Design review of an antibody Fv against a Corchorus TF-B3 domain-containing protein

The starting design was an antibody Fv set against a TF-B3 domain-containing protein from Corchorus, whose sequence here may be a single domain. All structures and binding outcomes below came from computation, not from measurement. Residues are numbered sequentially along each chain, without an antibody numbering scheme.

Target: MEEEKSVEIFRKTVRPTEITNHRLLVPTEAMWAFLLQVDSNKLDIEALDVNGKTWNFRYITRGPGSHHPQPYFSRGWMKFVRDNSLQAGDTIVFKLRPFIDPIYFIEVLRKNC

Starting design: VH: EVKLEESGGGLVQPGGSMKLSCAASGFRFSYFFMDWVRQSPEKGLEWVAEIRNKANNYAIHYAESVKGRFTVSRDDSKSSVYLQMNSLRAEDTGIYYCSGFVYFYWGQGTLVTVSA VL: QVVLTQSPGIMSASPGEKVTITCSASSSVPMVYWFQQKPGTSPKLWIYSTSLLASGVPARFRGSGSGTSYSLTISRMEAEDAATYYCQQPLQLPSTFGGGTKLEIK

Predicted structure:
């Protein structure tokens, strides 16, 4: 099985507050990719990492029509931070892979690599 | 390789009917919304209809200009989406594209000409 | 319904010139897509999520903006960039497209 075509949904450098506040802010530009699960202000998503481990996040948003939708991952984020020893300055890359479950992937790019 | 192939277009008189088909391959069809978009010199690109995936209960939405006259459907087992067009009008003339994977992929289009 | 207004409708640019095309939304949207279309072909997704380049799109293209104001920029025009460009807001139904910007090479 060759590499499936993947589509980057977003990437961001993790802020100190995202380590401490139990949330990862998700760029609003990425909201289109989560609509495929359920058109909902709240949904649980599953993401695979490069080691084949799955992670579960609660995705929360006020919806694409809101003046201030500001989606974020809540439940599950701090477990990911702890278990991956994530630090501020590391970059999260989130991708969509439409050909295999789970369709979301999460990668960490270390700042000192 | 992703492919979307529309078919069924042609010449039709006002008031007539026509059914367009779109066959998809190269992606997990059942996971995605499928859309019909048309293009004409007068109106440019115009979204026509969307049929959502199983997870969204196959929800269907239409542009107001076609509501009540057009019916979109899909058959996930055949990786196909269809557009039944009834009560056709001159302003429905255009190239009809099917589009998938949240508008990432488009077919080559099929021409519908509604003319006396 | 969100109306997208593109500006300019038509423009010409010489090779090497910077090109900026704008897309204005009648109300705030979370993001836009941009499509490139050449005569006789279907639209091709060019930029998605406001700023992410579709596969195979040259790095001279840049998308930016938020809310009601979005733009597509070509840092240095090349002949192959001559095409019509459309913005789209894909998430709020009915989904809507801009009227297009025809970009010509001088």
């Amino acid at each position: 099985m060759e590499e499936e075509k993947s589509v980057e949904i977003f990437r961001k450098t993790v802020r100190p507050t995202e380590i401490t506040n139990h949330r990862l802010l998700v760029p609003t530009e990425a909201m289109w990719a989560f609509l495929l699960q359920v058109d909902s202000n709240k949904l649980d998503i599953e993401a695979l990492d490069v080691n084949g481990k799955t992670w579960n996040f609660r995705y929360i948003t006020r919806g694409p029509g809101s003046h201030h939708p500001q989606p974020y991952f809540s439940r599950g984020w701090m477990k990911f931070v702890r278990d991956n020893s994530l630090q501020a300055g590391d970059t999260i890359v989130f991708k969509l892979r439409p050909f295999i479950d789970p369709i979301y992937f999460i990668e960490v790019l270390r700042k000192n690599c | 390789e992703v492919k979307l192939e529309e078919s069924g277009g042609g010449l039709v008189q006002p008031g007539g009917s026509m059914k367009l088909s779109c066959a998809a391959s190269g992606f997990r069809f059942s996971y995605f919304f499928m859309d019909w978009v048309r293009q004409s010199p007068e109106k440019g690109l115009e979204w026509v209809a969307e049929i959502r995936n199983k997870a969204n209960n196959y929800a269907i939405h239409y542009a107001e200009s076609v509501k009540g006259r057009f019916t979109v459907s899909r058959d996930d087992s055949k990786s196909s989406v269809y557009l039944q067009m009834n009560s056709l009008r001159a302003e429905d003339t255009g190239i009809y594209y099917c589009s998938g994977f949240v508008y990432f992929y488009w077919g080559q289009g099929t021409l519908v000409t509604v003319s006396a | 319904q969100v109306v997208l207004t593109q500006s300019p409708g038509i423009m010409s640019a010489s090779p090497g010139e910077k090109v900026t095309i704008t897309c204005s939304a009648s109300s705030s949207v979370p993001m836009v897509y941009w499509f490139q279309q050449k005569p006789g072909t279907s639209p091709k997704l060019w930029i998605y999520s406001t700023s992410l380049l579709a596969s195979g799109v040259p790095a001279r293209f840049r998308g930016s903006g938020s809310g009601t104001s979005y733009s597509l920029t070509i840092s240095r025009m090349e002949a192959e960039d001559a095409a019509t460009y459309y913005c789209q807001q894909p998430l709020q139904l009915p989904s809507t497209f801009g009227g297009g910007t025809k970009l010509e090479i001088k």

The Fv sat across a short target helix and the neighboring strands and loops. Heavy-chain CDR-H3 and the light chain surrounded target Trp32 and reached Val7. CDR-H1 lay along the target loop containing Phe99 and Asp101, while CDR-H2 met the stretch from Leu36 to Asp39. Each candidate carried one replacement and was compared with the parent sequence, the best design up to that point.

The first candidate was light-chain S49K, in CDR-L2. Ser49 had rested against target Glu29, hydrogen bonding to its backbone and to Trp32. With S49K, predicted binding weakened sharply, and no reliable complex could be modelled. Although lysine might seem a good partner for glutamate, the site probably needed a small hydroxyl close to the helix and had little room for a long chain.

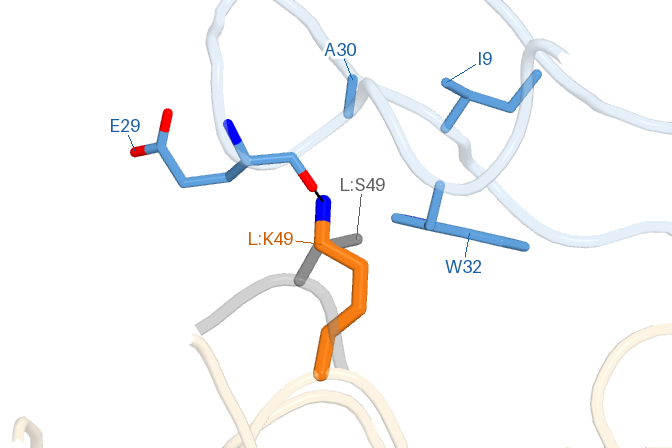
Light-chain S49K near target Glu29, Ala30 and Trp32, with the old side chain in gray, the new one in orange and target residues in blue. Each close-up shows one of several predicted models, with close polar atoms joined by dashes; the text follows the consensus of the predictions, so the two can differ.

Heavy-chain Y103F removed a hydroxyl from a CDR-H3 residue that had made no consistent contact with the target. In the Y103F variant, predicted recognition of the target was better, and it became the parent sequence. Phe103 also stayed clear of the target, so the contacts did not explain the gain.

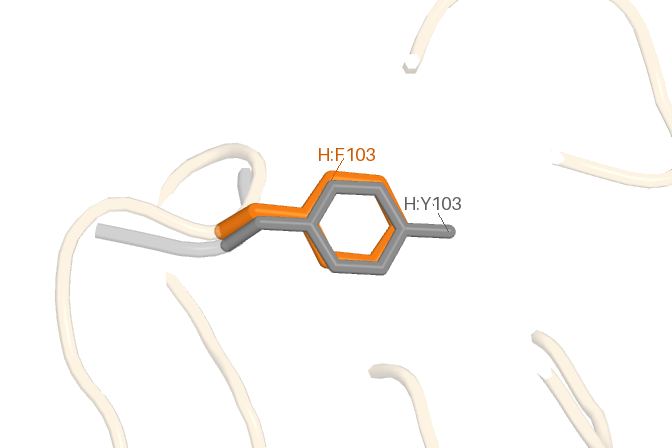
Heavy-chain Y103F, with no target residue close enough to be drawn.

Light-chain Y48K replaced a framework tyrosine that lay against target Val7 and Trp32 and hydrogen bonded to the Glu8 backbone. After Y48K, the computed affinity was far lower, with no dependable binding arrangement. A flexible, charged lysine probably could not reproduce the tyrosine's fit to this nonpolar surface and backbone.

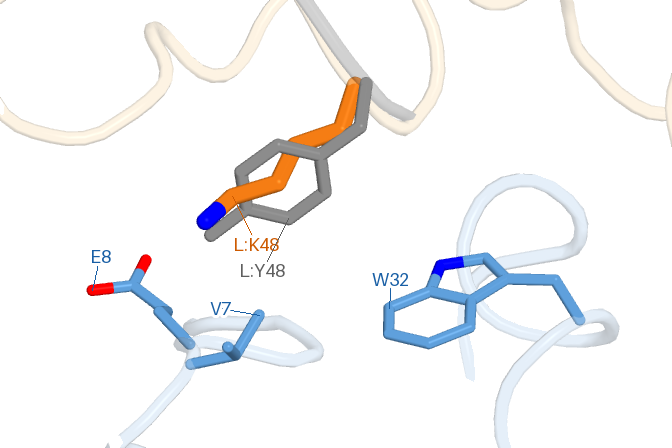
Light-chain Y48K overlaid on the parent pose, with target Val7, Glu8 and Trp32.

Heavy-chain G26Y added a large ring in CDR-H1, where Gly26 had only grazed target Phe99. G26Y was expected to weaken binding severely, and its placement on the target was uncertain. The loop may have required glycine's backbone freedom, or simply lacked space for the ring.

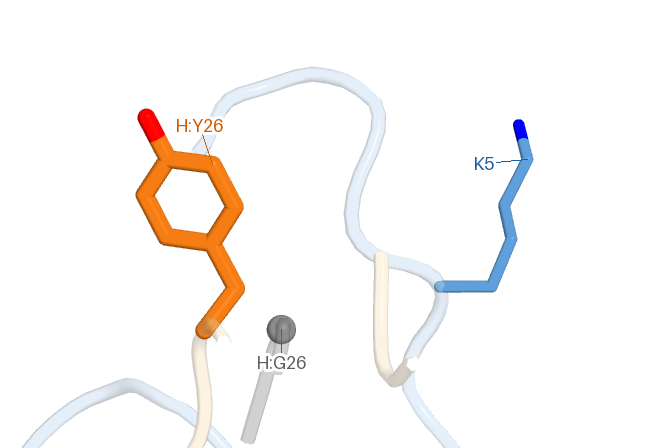
Heavy-chain G26Y beside target Lys5.

Heavy-chain F32Y added a hydroxyl to a CDR-H1 ring that contacted target Leu96 and Pro98. The F32Y variant was predicted to bind about as well as the parent sequence, which was kept. Tyr32 leaned on target Leu36 instead, and heavy-chain Arg28 lost its packing against Pro98. The ring apparently traded one nonpolar contact surface for another without net benefit.

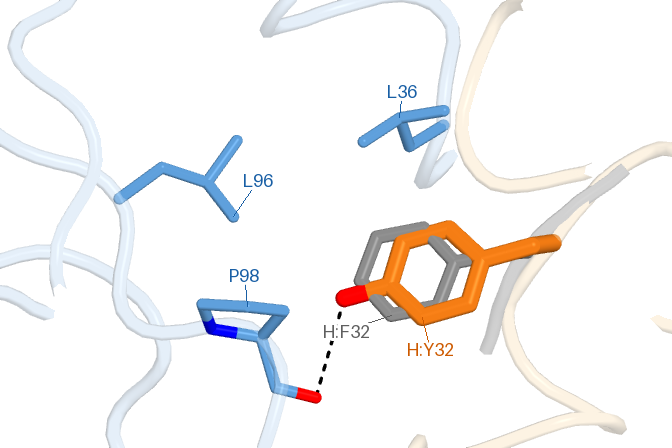
Heavy-chain F32Y among target Leu36, Leu96 and Pro98.

Light-chain Y48R returned to the tyrosine that touched target Val7, Trp32 and the Glu8 backbone. With Y48R, modelled binding fell steeply, and no convincing complex emerged. Arginine offers a flat group and hydrogen bond donors, but its charge and reach probably suited this site no better than those of lysine.

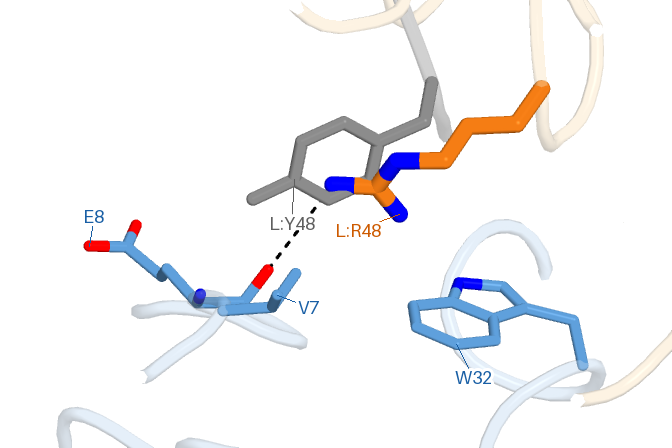
Light-chain Y48R with target Val7, Glu8 and Trp32.

Heavy-chain F32R put a charge in place of the ring beside target Leu96 and Pro98. In the F32R variant, predicted recognition was much poorer. The Fv shifted, and Arg32 formed a salt bridge with target Asp101. Heavy-chain Arg28 gained contacts with target Glu46 and Asp101, but lost its backbone hydrogen bond to Pro98 and its packing on Pro98 and Phe99. The new charge pairs apparently could not repay the nonpolar fit that either aromatic residue had supplied.

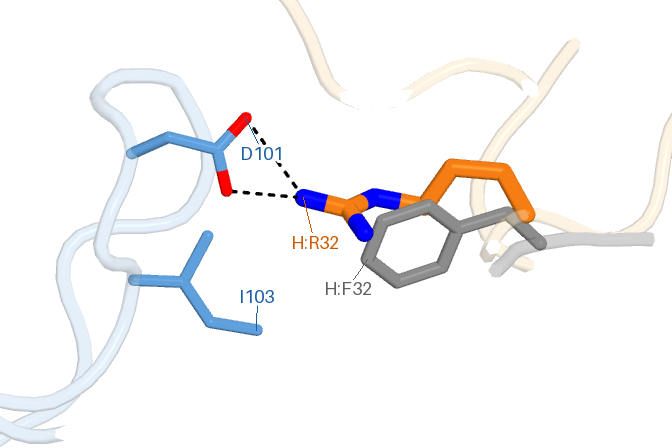
Heavy-chain F32R near target Asp101 and Ile103, with the parent overlaid on the variant's pose.

Heavy-chain N56R lengthened a CDR-H2 residue that touched target Gln37 and hydrogen bonded to its backbone. After N56R, the predicted affinity was lower. Arg56 bonded to the target's Leu35 backbone and lay along Val38 and Asp39, without forming a salt bridge. Confining a long, charged side chain there may have cost more than those contacts returned.

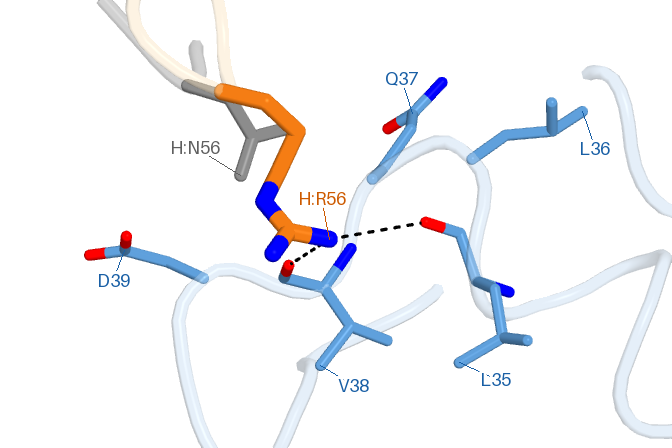
Heavy-chain N56R along the target loop from Leu35 to Asp39.

Heavy-chain V102F enlarged a CDR-H3 residue that had touched only target Trp32. V102F was expected to improve binding and joined Y103F in the parent sequence. Phe102 kept the Trp32 contact and also reached target Ala33, Leu35 and Leu96, while heavy-chain Asn56 gained a hydrogen bond to the Leu35 backbone. The ring probably filled a hydrophobic hollow that valine had left partly empty.

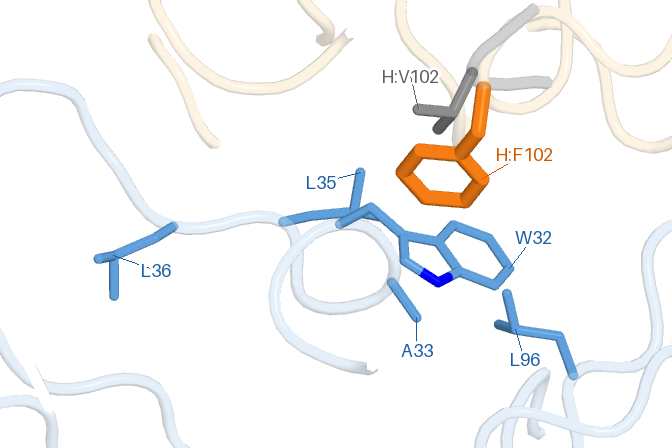
Heavy-chain V102F among target Trp32, Ala33, Leu35, Leu36 and Leu96.

Heavy-chain F101W enlarged the adjacent ring, which sat against target Val7, Leu96 and Pro98. The F101W variant was predicted to bind far more weakly than the parent sequence, and no trustworthy pose was found. Phenylalanine likely filled this space already, leaving no room for an indole.

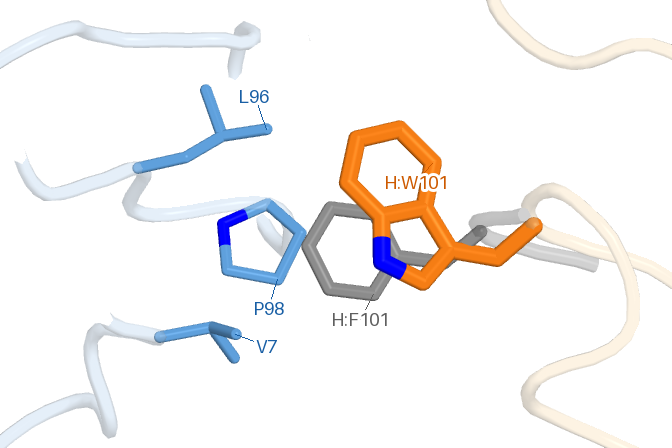
Heavy-chain F101W with target Val7, Leu96 and Pro98.

Heavy-chain F104T shortened the CDR-H3 side chain that covered target Val7 and Trp32. With F104T, computed binding weakened greatly, and the Fv had no well-defined position on the target. A small, polar threonine probably left a gap in the nonpolar cluster.

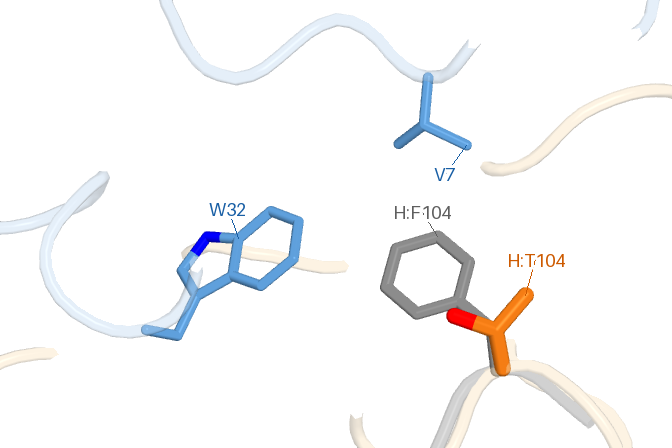
Heavy-chain F104T overlaid on the parent pose, with target Val7 and Trp32.

Heavy-chain F27M exchanged a CDR-H1 ring resting on target Pro98 for a flexible chain. In the F27M variant, predicted recognition was poorer. Met27 merely brushed target Phe99. Within the heavy chain, Arg28 lost its backbone bond to target Pro98, Phe101 lost contact with Val7, and Asn56 left Gln37. CDR-H2 gained a salt bridge to target Asp39 and hydrogen bonds to the Leu36 and Asp39 backbones, but these apparently did not compensate for a looser CDR-H1.

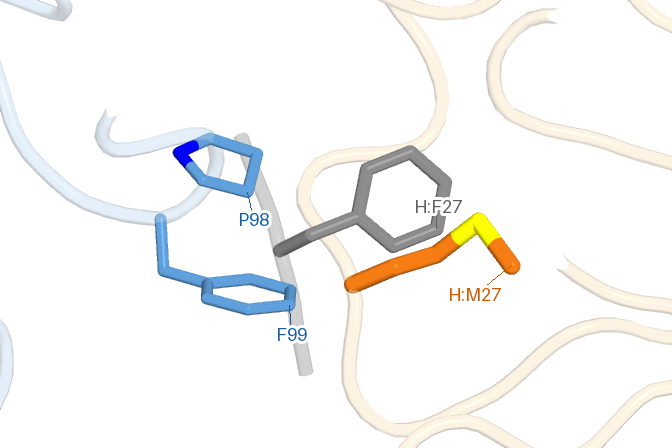
Heavy-chain F27M beside target Pro98 and Phe99.

Heavy-chain N56V removed the amide from a residue that now bonded to the target's Leu35 backbone and touched Gln37. After N56V, the modelled affinity was about the same, and the parent sequence stayed. Val56 kept only the Gln37 contact. The hydrogen bond thus seemed dispensable, with a compact side chain suiting this spot better than arginine had.

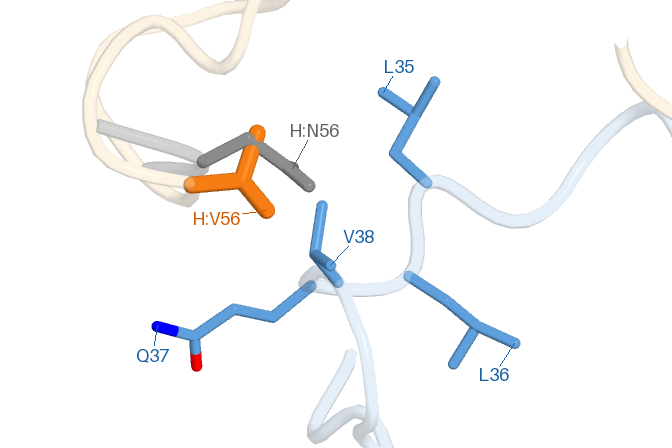
Heavy-chain N56V beside target Leu35, Leu36, Gln37 and Val38.

Heavy-chain F27L placed a branched aliphatic residue where the ring met target Pro98. F27L was expected to weaken binding. Like methionine, Leu27 only skimmed target Phe99, and the same polar CDR-H2 contacts appeared. Heavy-chain Arg28 again lost its bond to the Pro98 backbone, and Asn56 lost its bond to Leu35. Together, the two replacements suggested that hydrophobicity alone was insufficient and that the flat ring helped seat CDR-H1.

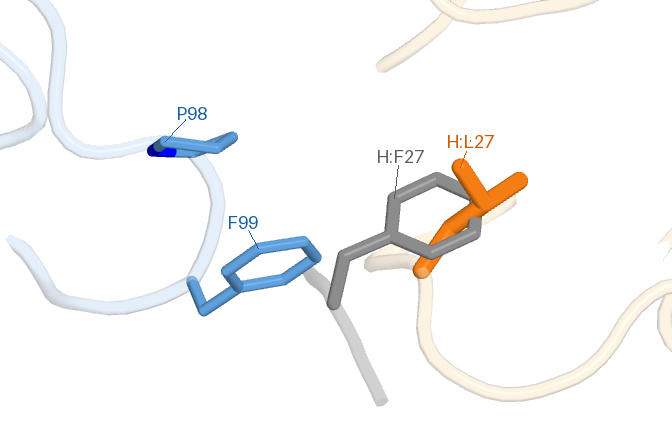
Heavy-chain F27L beside target Pro98 and Phe99.

Light-chain L52I moved the branch point of a CDR-L2 residue that lightly touched target Glu8 and Ile9. The L52I variant was predicted to bind much more weakly than the parent sequence. Ile52 made the same faint contacts, and heavy-chain Asn56 lost its bond to the target's Leu35 backbone. These small differences did not account for so large a drop.

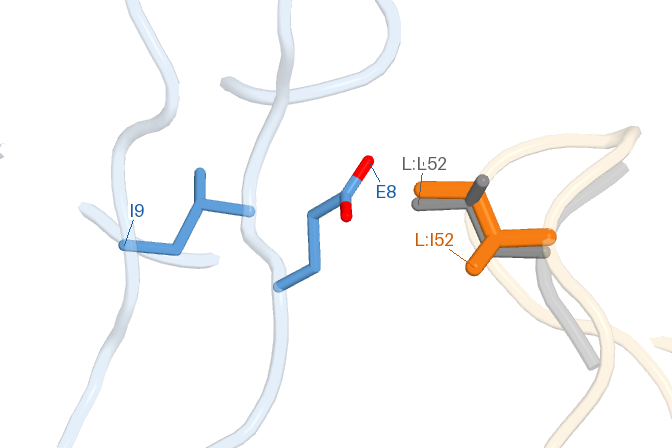
Light-chain L52I near target Glu8 and Ile9.

Light-chain Y48F kept the ring that met target Val7 and Trp32 but removed the hydroxyl available to the Glu8 backbone. With Y48F, predicted binding weakened drastically, again without a credible complex. Taken with the lysine and arginine results, this implied that the site needed a hydroxyl precisely positioned by an aromatic ring.

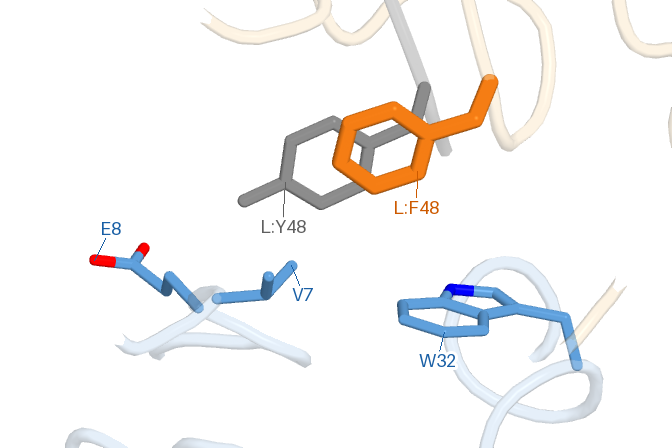
Light-chain Y48F with target Val7, Glu8 and Trp32.

Heavy-chain Y31K changed a CDR-H1 tyrosine that hydrogen bonded to target Asp101 and lay against both it and Ile103. In the Y31K variant, computed recognition was poorer. Lys31 formed a salt bridge with Asp101 but gave up the packing. A charge pair was probably worth less here than a ring that combined surface coverage with a hydrogen bond.

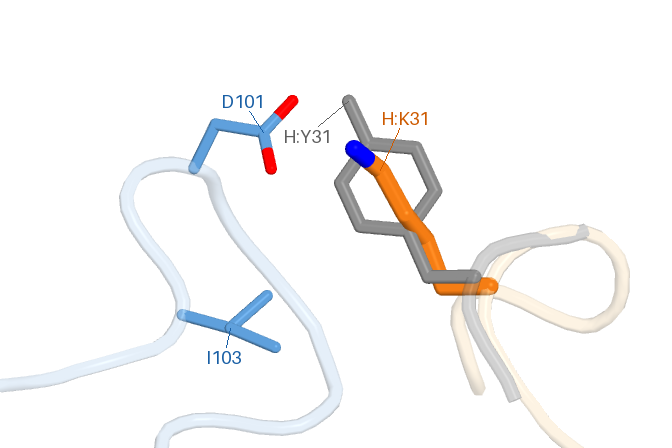
Heavy-chain Y31K beside target Asp101 and Ile103.

Heavy-chain N53F introduced a ring in CDR-H2, where Asn53 had made only glancing contact with target Leu35. After N53F, the predicted affinity was higher, and the replacement was kept. Phe53 settled against Leu35, probably covering nonpolar surface that asparagine had left exposed. Heavy-chain His61 gained contact with target Val38, and light-chain Pro30 with target Met31 and Pro64, while heavy-chain Asn56 lost its bond to the Leu35 backbone.

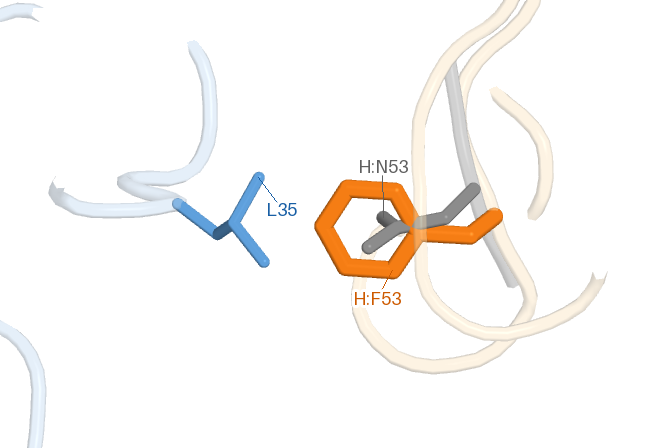
Heavy-chain N53F beside target Leu35.

That candidate, heavy-chain N53F/V102F/Y103F, was the best overall. It had a confidently modelled interface and was predicted to bind far better than the starting design.

Final design: VH: EVKLEESGGGLVQPGGSMKLSCAASGFRFSYFFMDWVRQSPEKGLEWVAEIRFKANNYAIHYAESVKGRFTVSRDDSKSSVYLQMNSLRAEDTGIYYCSGFFFFYWGQGTLVTVSA VL: QVVLTQSPGIMSASPGEKVTITCSASSSVPMVYWFQQKPGTSPKLWIYSTSLLASGVPARFRGSGSGTSYSLTISRMEAEDAATYYCQQPLQLPSTFGGGTKLEIK

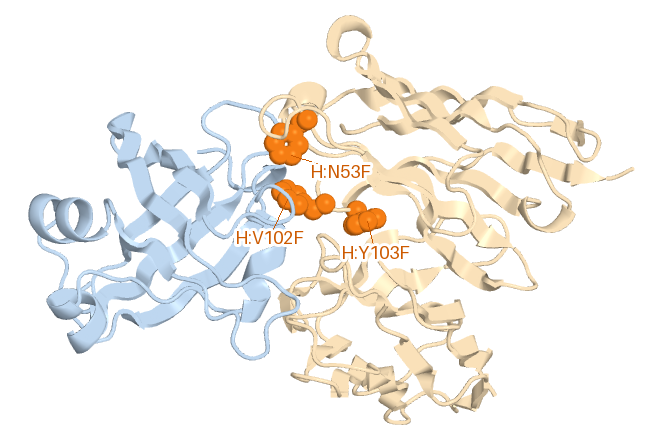
The whole final complex, with the target in pale blue, the Fv in pale orange and side chains that differ from the start as orange spheres.

For this target, the predictions favored closely fitted aromatic coverage of the nonpolar surface formed by Val7, Trp32, Leu35, Leu96 and Pro98. Heavy-chain phenylalanines at 101, 102 and 104 supplied the center, with Phe27 on target Pro98 and Phe53 on Leu35. Heavy-chain position 32 accepted either phenylalanine or tyrosine, and phenylalanine was preferred at 103 for no visible reason. The favored polar contacts came from hydroxyls: light-chain Tyr48 to the target's Glu8 backbone, light-chain Ser49 to Glu29 and Trp32, and heavy-chain Tyr31 to Asp101. Heavy-chain position 56 tolerated a compact residue, whether polar or not.

The predictions disfavored lysine or arginine at every position where they were tried, even when a salt bridge formed. They also argued against removing the rings at heavy-chain 27 and 104, enlarging heavy-chain Gly26 or Phe101, and assuming that conservative replacements at light-chain Tyr48 or Leu52 were safe. Added bulk was favored where a modest side chain faced unfilled hydrophobic surface, as around target Leu35.